# Refining a minibinder against an Elusimicrobiota nucleotidyl transferase domain protein

The target was a polymerase nucleotidyl transferase domain-containing protein from unclassified Elusimicrobiota.

Target sequence: MNLSFKSRILRKILNRFFLNEQKKYYINELARQIEEDTKNVYRYLLQLEHTGVLKSEFSGKERYFSANRKNSLYSGYKKIFLKNAGIEIFLKDVLRNIRGIEEVYIFGSYPNNNYRADSDIDLLIVGDHDIMVTQRQLNKIQKNTGCEINAVNMTKKEIKEKKNNRDQFIRGIFNKKTIKIL

Starting binder: NEYEEVKEEAKEALKKAKEMAKKGGDSEALGLLIFYLMLLLMEADEDDPEIKEMRKEAIELHQEVKKKQ

Backbone model:
């Protein structure tokens, strides 16, 4: 049974914190970065602190929130969320609507470092798609999540040729864990 | 409607969490299920008396799990 995470605000908040675990955010700052109403963001942050996934501290008059990484269940909380509503779901939803994309893989540190927050998201995007249209959509995801997304674009013909030629880059990708999202 | 779907899912998660708490054993799995339940209840109709009761029960289970850690 899939957790739906119907609230866009909840999804944006948790993606921001889980993908940027070393950072802290003041309430107005976070609301601006994820482009959501400050009052609603604050309400969700208080509830998330109550669950123990986030914590808050004061710096003078200002309250800031951060990932509560010392919580013994934190890594489990992160896995549950990211599997159901994380960056993989964002990427899938955006990229499946771009004409010409046939396959998309996440490779590199993200699938191999247990969802490490400071890791770049490395994508291999296969198809005859418009690269500039694709990059514009990826830039929007970067803004909302705060993580860097690096895309390598290839046609199906190019990837087949590189596999046949035992290309070291392609071999390096597929000899390690990857996540196919399309 | 969407509130009814979330409510039914929360009922199932709460039932399972209570069963797991009675059996004991895998406290990590129970803690994760309670977290999932608490997130479901955040998306539910907060004015619904059944949601209010489930939220109270989820909080109590959460405290019990923390005491065993």
């Amino acid at each position: 049974m899939n957790l739906s995470f119907k609230s866009r605000i909840l999804r944006k908040i948790l993606n921001r914190f889980f993908l940027n675990e070393q950072k802290k955010y003041y309430i107005n700052e976070l609301a601006r970065q994820i482009e959501e109403d400050t009052k609603n963001v604050y309400r969700y942050l208080l509830q998330l602190e109550h669950t123990g996934v986030l914590k808050s501290e004061f710096s003078g008059k200002e309250r800031y929130f951060s990932a509560n990484r010392k919580n013994s269940l934190y890594s489990g909380y992160k896995k549950i969320f990211l599997k159901n509503a994380g960056i993989e779901i964002f990427l899938k939803d955006v990229l499946r609507n771009i004409r010409g994309i046939e396959e998309v893989y996440i490779f590199g540190s993200y699938p191999n470092n247990n969802y490490r927050a400071d890791s770049d998201i490395d994508l291999l995007i296969v198809g005859d798609h418009d690269i500039m249209v694709t990059q514009r959509q990826l830039n929007k995801i970067q803004k909302n999540t705060g993580c860097e997304i690096n895309a390598v674009n290839m046609t199906k013909k190019e990837i087949k040729e590189k596999k046949n030629n035992r290309d070291q880059f392609i071999r390096g990708i597929f000899n390690k864990k990857t996540i196919k999202i399309l | 409607n969407e509130y009814e779907e979330v409510k039914e899912e929360a009922k199932e998660a709460l039932k399972k969490a209570k069963e797991m708490a009675k059996k004991g054993g895998d406290s990590e799995a129970l803690g994760l299920l309670i977290f999932y339940l608490m997130l479901l209840l955040m998306e539910a109709d907060e004015d619904d008396p059944e949601i209010k009761e489930m939220r109270k029960e989820a909080i109590e289970l959460h405290q019990e799990v923390k005491k065993k850690q």

All structures and binding effects described here were computed, not measured.

## Around the target's Thr51 and His50

The first variant, Phe35→Met, replaced a ring on the binder's helix 2 that rested against the target's Thr51, Val53 and Tyr77. Introducing it was predicted to lower binding. The variant could not be placed reliably on the target, suggesting that a flexible chain was a poor substitute for the broad, rigid ring.

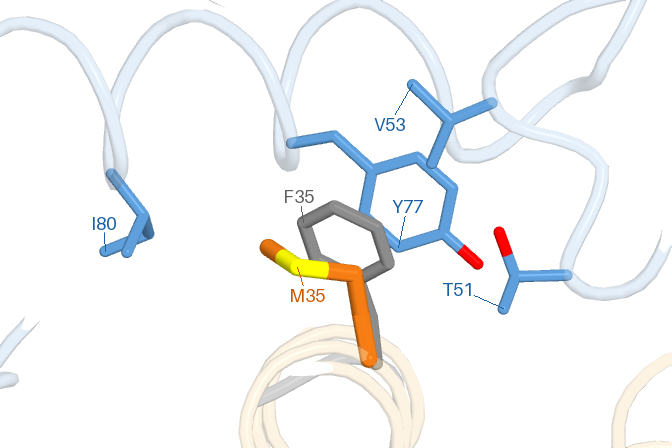
Phe35→Met near target Thr51, Val53, Tyr77 and Ile80, with the old side chain gray, the new one orange and target residues blue. Dashes in these pictures mark polar contacts in a single prediction; the description keeps to bonds found in a majority of the models.

Ile59→Phe changed a helix 3 residue with no consistent target contact. This variant was predicted to be affinity-enhancing and became the running best. The longer, aromatic side chain reached the target's His50, probably adding enough buried surface to outweigh a lost contact between binder Glu43 and target Lys6.

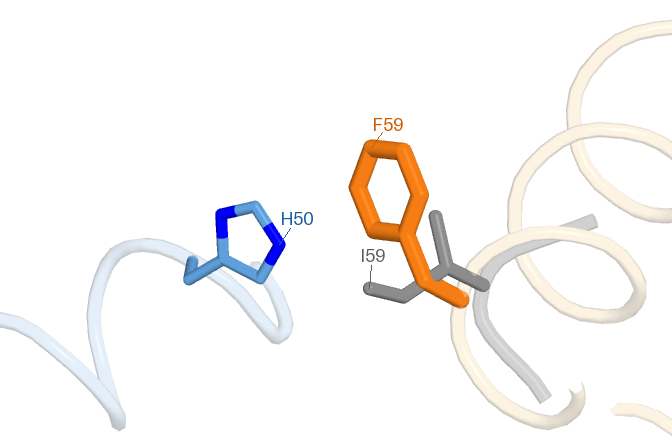
Ile59→Phe beside target His50.

Also on helix 3, His62→Gln replaced a residue that lay against the target's Thr51 and hydrogen-bonded to its backbone. Once it was applied, predicted binding persisted essentially unchanged, so His62 stayed. Glutamine bonded to the backbone of target His50 and Thr51, apparently filling the same polar role.

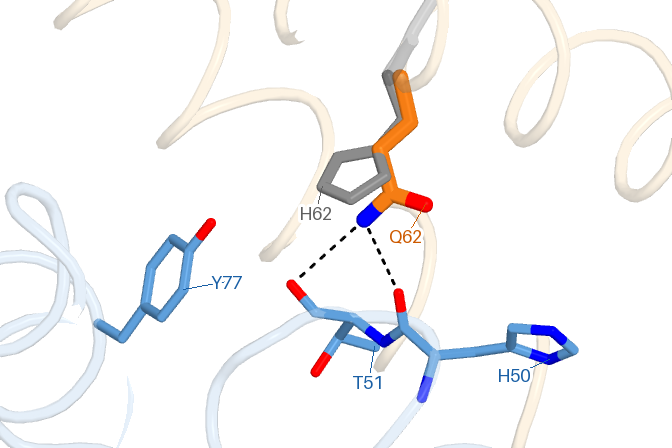
His62→Gln near target His50, Thr51 and Tyr77.

## The end of helix 2 and the flank of helix 3

Glu43→Gln removed a charge from the end of helix 2, where glutamate hydrogen-bonded to the target's Ser7 and touched Ser7 and Leu10. With this mutation, predicted affinity rose, and it was carried forward. Glutamine bonded to the backbone of target Ser4, Lys6 and Ser7 and nestled against Phe5, Ser7 and Leu10, while binder Leu39 gained contact with target Leu3. Unlike a carboxylate, an amide can both donate and accept hydrogen bonds, which likely suited this exposed backbone.

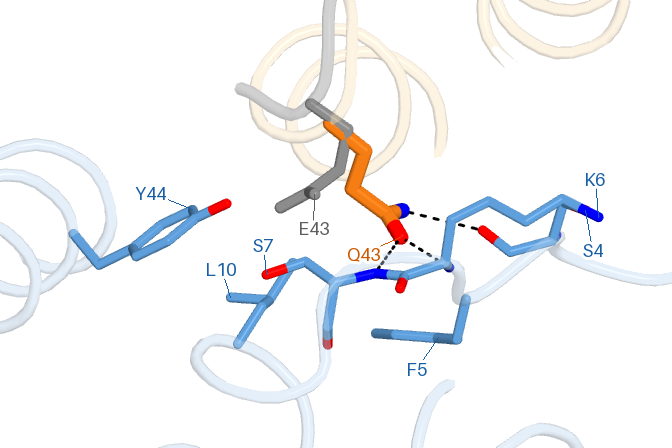
Glu43→Gln near target Ser4, Phe5, Lys6, Ser7 and Leu10.

Gln63→Asp added a negative charge at a helix 3 position lacking any regular target contact. The mutation left predicted binding about as it was and was not kept. Aspartate only grazed the target's His50, probably too peripheral to matter, and binder Leu33 lost touch with target Met1.

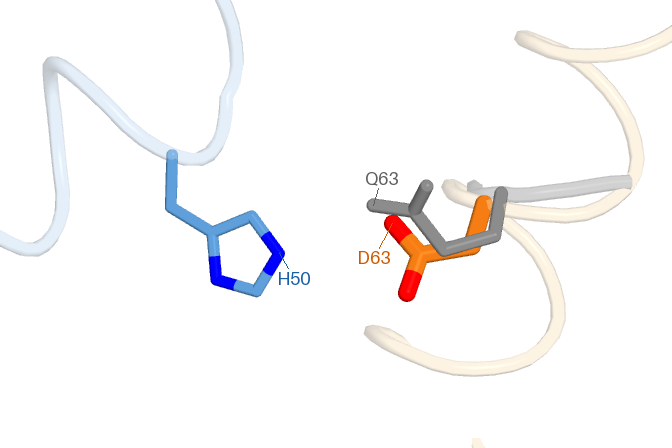
Gln63→Asp beside target His50.

## Near the target's Leu73 and Lys6

Gly31→Leu added a side chain where helix 2 just brushed the target's Leu73 and Tyr77. Predicted binding was worse than that of the running best. Leucine did settle against target Leu73, but its bulk may have crowded a spot where the two proteins approached closely.

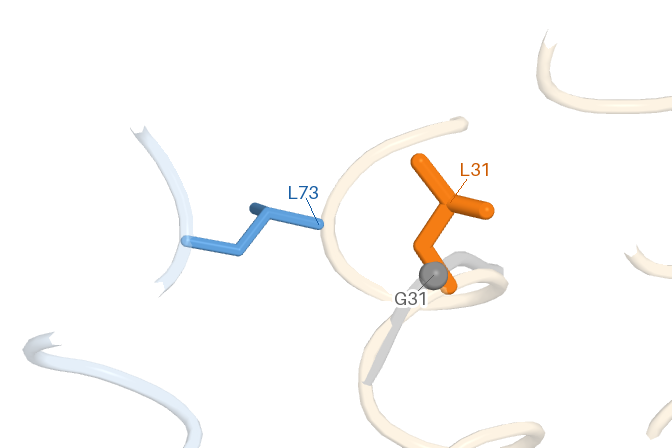
Gly31→Leu beside target Leu73.

Met20→Gln + Leu32→Ile paired a helix 1 position outside the interface with a helix 2 residue touching the target's Gly76, Tyr77 and Ile80. Introducing them was predicted to raise binding, and both entered the running best. Gln20 stayed clear of the target, while Ile32 met target Gly76 and Ile80. These contacts did not explain the gain, and neither mutation was tested alone.

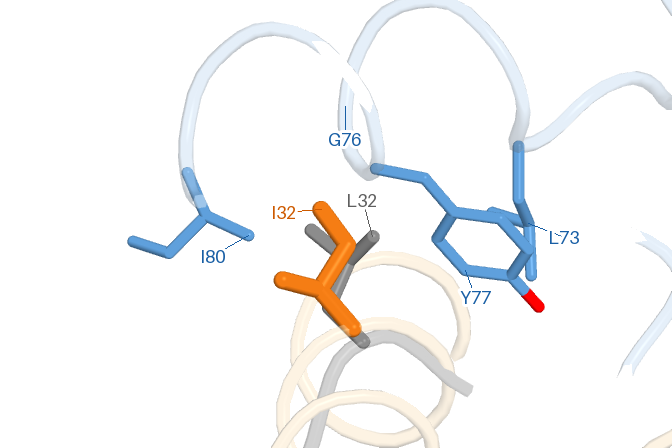
Leu32→Ile near target Leu73, Gly76, Tyr77 and Ile80.

Glu2→Arg + Glu28→Asp altered a helix 1 glutamate beside the target's Lys6 and a helix 2 glutamate beside its Leu73. The variant was predicted to be affinity-lowering. Both contacts survived, so the cause was uncertain: arginine may have repelled the lysine, or the shorter aspartate may have covered the leucine less well.

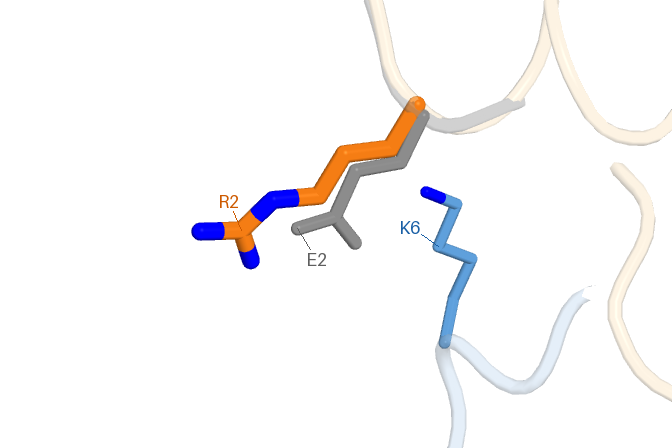
Glu2→Arg beside target Lys6.

Glu2→Ala + Glu28→Arg + Gln43→Met + Phe59→Val changed the same two glutamates, the amide bonded to the target's backbone and the ring on its His50. When these were applied, predicted binding weakened sharply, and no dependable binding mode emerged. Losing the amide and the ring plausibly undid earlier gains, though the four effects could not be separated.

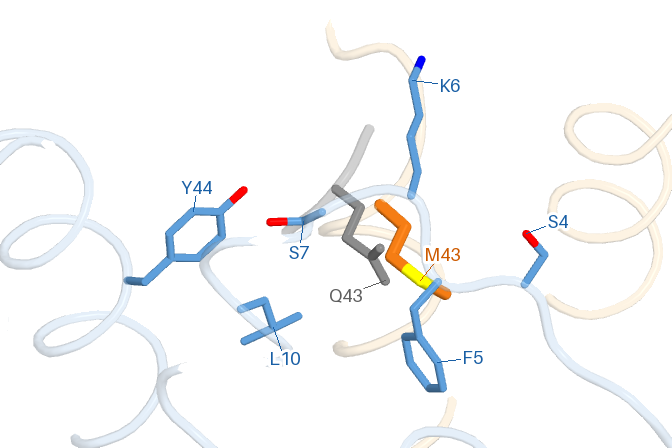
Gln43→Met near target Ser4, Phe5, Lys6, Ser7 and Leu10.

## Along the target's N-terminus

Next came Glu9→Gln + Tyr36→Met + Glu46→Tyr + Ile51→Val. On helix 1, Glu9 hydrogen-bonded to the target's Ser4; on helix 2, Tyr36 touched its Met1 and bonded to its Asn2 backbone. Glu46, in a loop, and Ile51, on helix 3, had no lasting target contacts. With these mutations, predicted affinity rose, and all four were carried forward.

Gln9 bonded to both the side chain and backbone of target Ser4, and Met36 fitted among target Met1, Leu3 and Ile80; Tyr46 and Val51 remained outside the interface. Binder Ala13 and Lys16 also reached target Met1, although binder Leu39 and Met42 lost target Leu14 and Leu10, respectively. A closer hold on the N-terminus may have helped, but no single mutation could be credited.

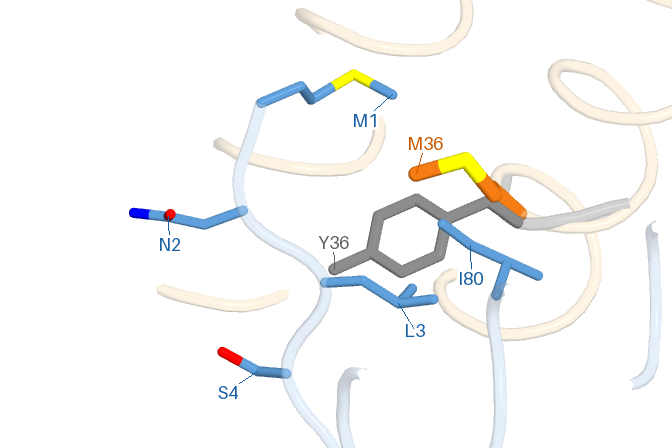
Tyr36→Met near target Met1, Asn2, Leu3, Ser4 and Ile80.

Lys16→Leu replaced the helix 1 side chain now lying against the target's Met1. This mutation weakened predicted binding. Leucine scarcely reached the methionine, suggesting that lysine's length mattered more than added hydrophobicity.

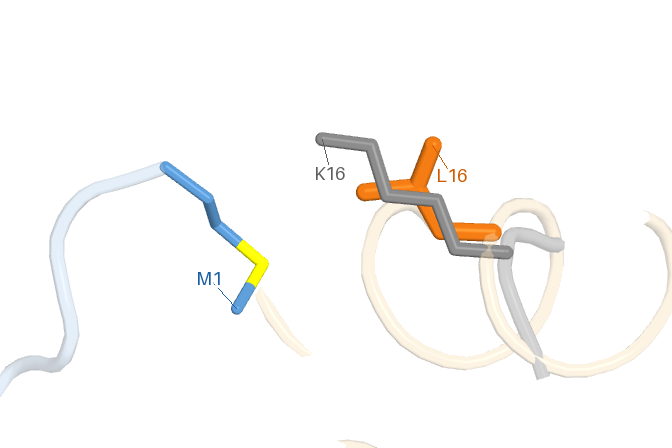
Lys16→Leu beside target Met1.

Glu5→Gln + Lys16→Asn + Leu39→Met + His62→Leu spanned all three helices. Glu5 formed a salt bridge with the target's Lys6 and a hydrogen bond with its Ser4; Lys16 touched its Met1, Leu39 its Phe5 and Leu10, and His62 its Thr51 and His50 backbone. Predicted binding was far worse than that of the running best. The binder docked differently, with Met39 against target Met1 and Ile80 and the other three positions disengaged. Removing several anchors together probably let it shift.

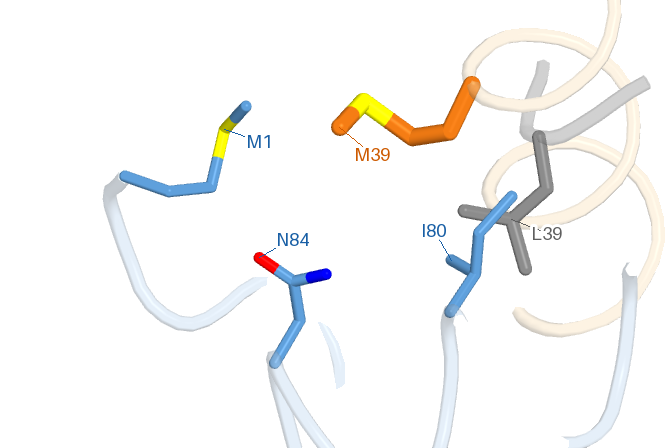
Leu39→Met near target Met1, Ile80 and Asn84, with the earlier binder superimposed on the variant's pose.

Gln9→Lys + Lys16→Met + Phe35→Tyr + Met36→Leu changed the binder's partners for target Ser4 and Met1, along with the two helix 2 residues covering target Leu3, Thr51, Val53, Tyr77 and Ile80. Introducing them was predicted to lower binding greatly. No trustworthy complex resulted. Tyrosine's hydroxyl may have fitted poorly in a largely nonpolar site, but any of the four could have contributed.

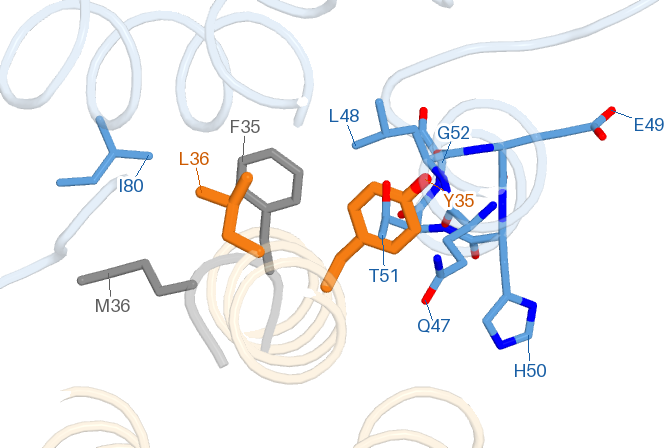
Phe35→Tyr + Met36→Leu near target Gln47, Leu48, His50, Thr51 and Ile80, with the variant superimposed on the earlier design's pose.

## The face of helix 2 and the interface rim

Phe35→Ile swapped only the ring that contacted the target's Thr51, Val53, Tyr77 and Ile80. The variant was predicted to be affinity-lowering. Isoleucine met just target Leu73 and Tyr77, and binder Lys16 and Met36 lost target Met1. As with methionine, hydrophobicity apparently could not replace phenylalanine's shape.

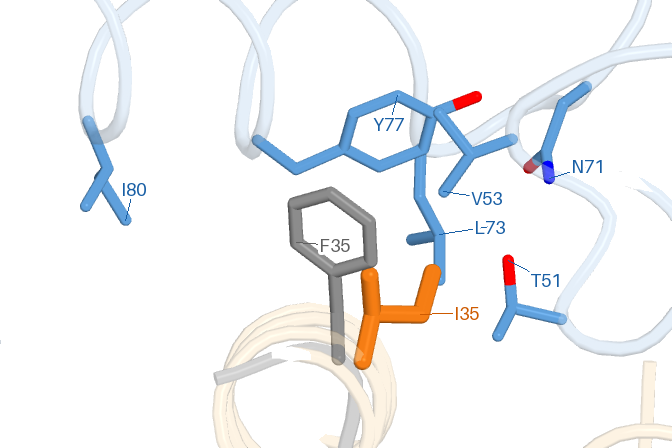
Phe35→Ile near target Thr51, Val53, Leu73, Tyr77 and Ile80.

Gln63→Arg put a positive charge on helix 3, where glutamine still had no stable target contact. When it was applied, predicted binding stayed about the same, and Gln63 was retained. Arginine found no partner either, so this position seemed indifferent to charge of either sign.

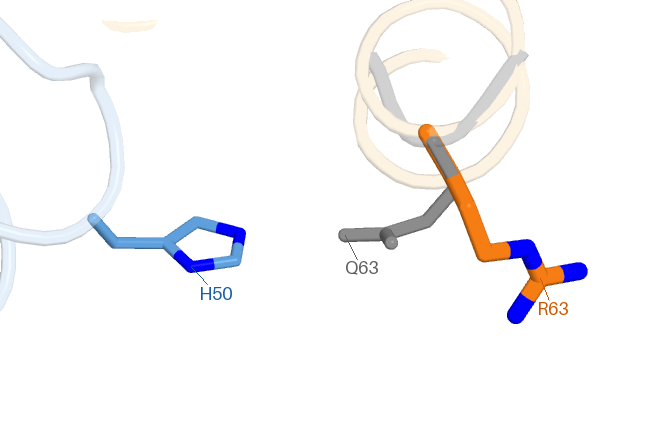
Gln63→Arg near target His50.

Leu40→Val shortened a helix 2 side chain resting on the target's Leu3. With it, predicted affinity fell steeply. Valine still touched that leucine, but surrounding contacts rearranged: binder Gln9 lost a hydrogen bond to target Ser4, and binder Ile32 left target Tyr77. Valine's shorter reach and weaker helix preference may have disturbed the fit, though the contacts only partly explained so large a drop.

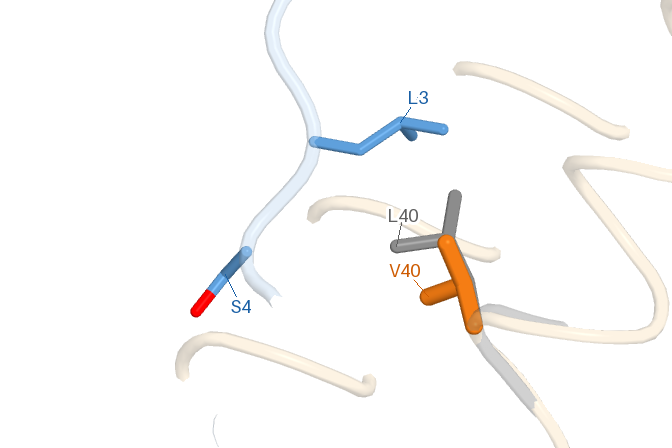
Leu40→Val near target Leu3 and Ser4.

Gly31→Leu was tried on the updated running best, where glycine still lightly touched the target's Leu73 and Tyr77. The mutation weakened predicted binding severely. Leucine again met target Leu73. Binder Met42 and Tyr46 gained contacts with target Tyr44 and Arg43, respectively, but binder Gln9 and Lys16 released target Ser4 and Met1. The extra bulk may have tilted the binder away from the N-terminus.

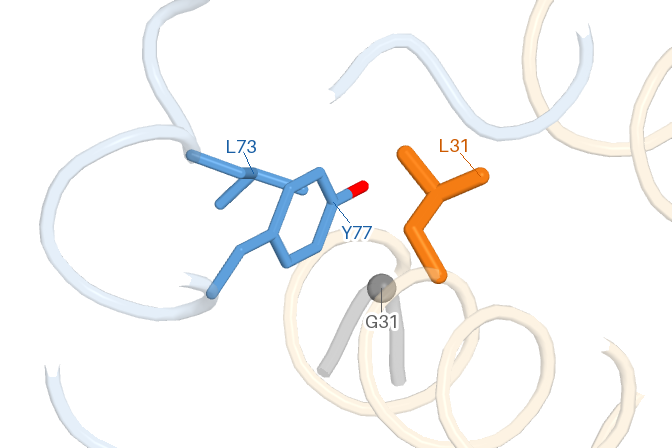
Gly31→Leu near target Leu73 and Tyr77.

## What this target wants from a binder

The best design carried Glu9→Gln + Met20→Gln + Leu32→Ile + Tyr36→Met + Glu43→Gln + Glu46→Tyr + Ile51→Val + Ile59→Phe. It was predicted to bind far better than the start, with a confidently modelled interface.

Final binder: NEYEEVKEQAKEALKKAKEQAKKGGDSEALGILIFMLMLLLMQADYDDPEVKEMRKEAFELHQEVKKKQ

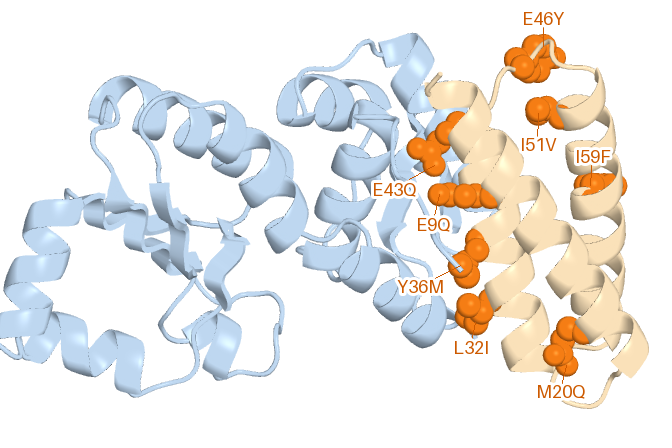
The final complex, with the target pale blue, the binder pale orange and side chains that differ from the start as orange spheres.

The predictions favored a nonpolar face on binder helix 2: Phe35 against target Thr51, Val53, Tyr77 and Ile80, Leu40 against target Leu3, and Gly31 leaving room near target Leu73. Binder Ile32, Met36, Met38, Leu39 and Met42 completed that face, though none was tested alone.

Around it, they favored a neutral amide at binder position 43 for the target's N-terminal backbone, an aromatic ring at 59 for target His50, and a long lysine at 16 for target Met1. Binder Glu5 and Gln9 supplied polar partners for target Lys6 and Ser4, with less direct evidence. Binder position 62 accepted either hydrogen-bonding residue tried, and 63 tolerated either charge.

The changes they disfavored most clearly were adding bulk at binder position 31, removing the ring at 35, shortening 16 or 40, and replacing several interface anchors at once.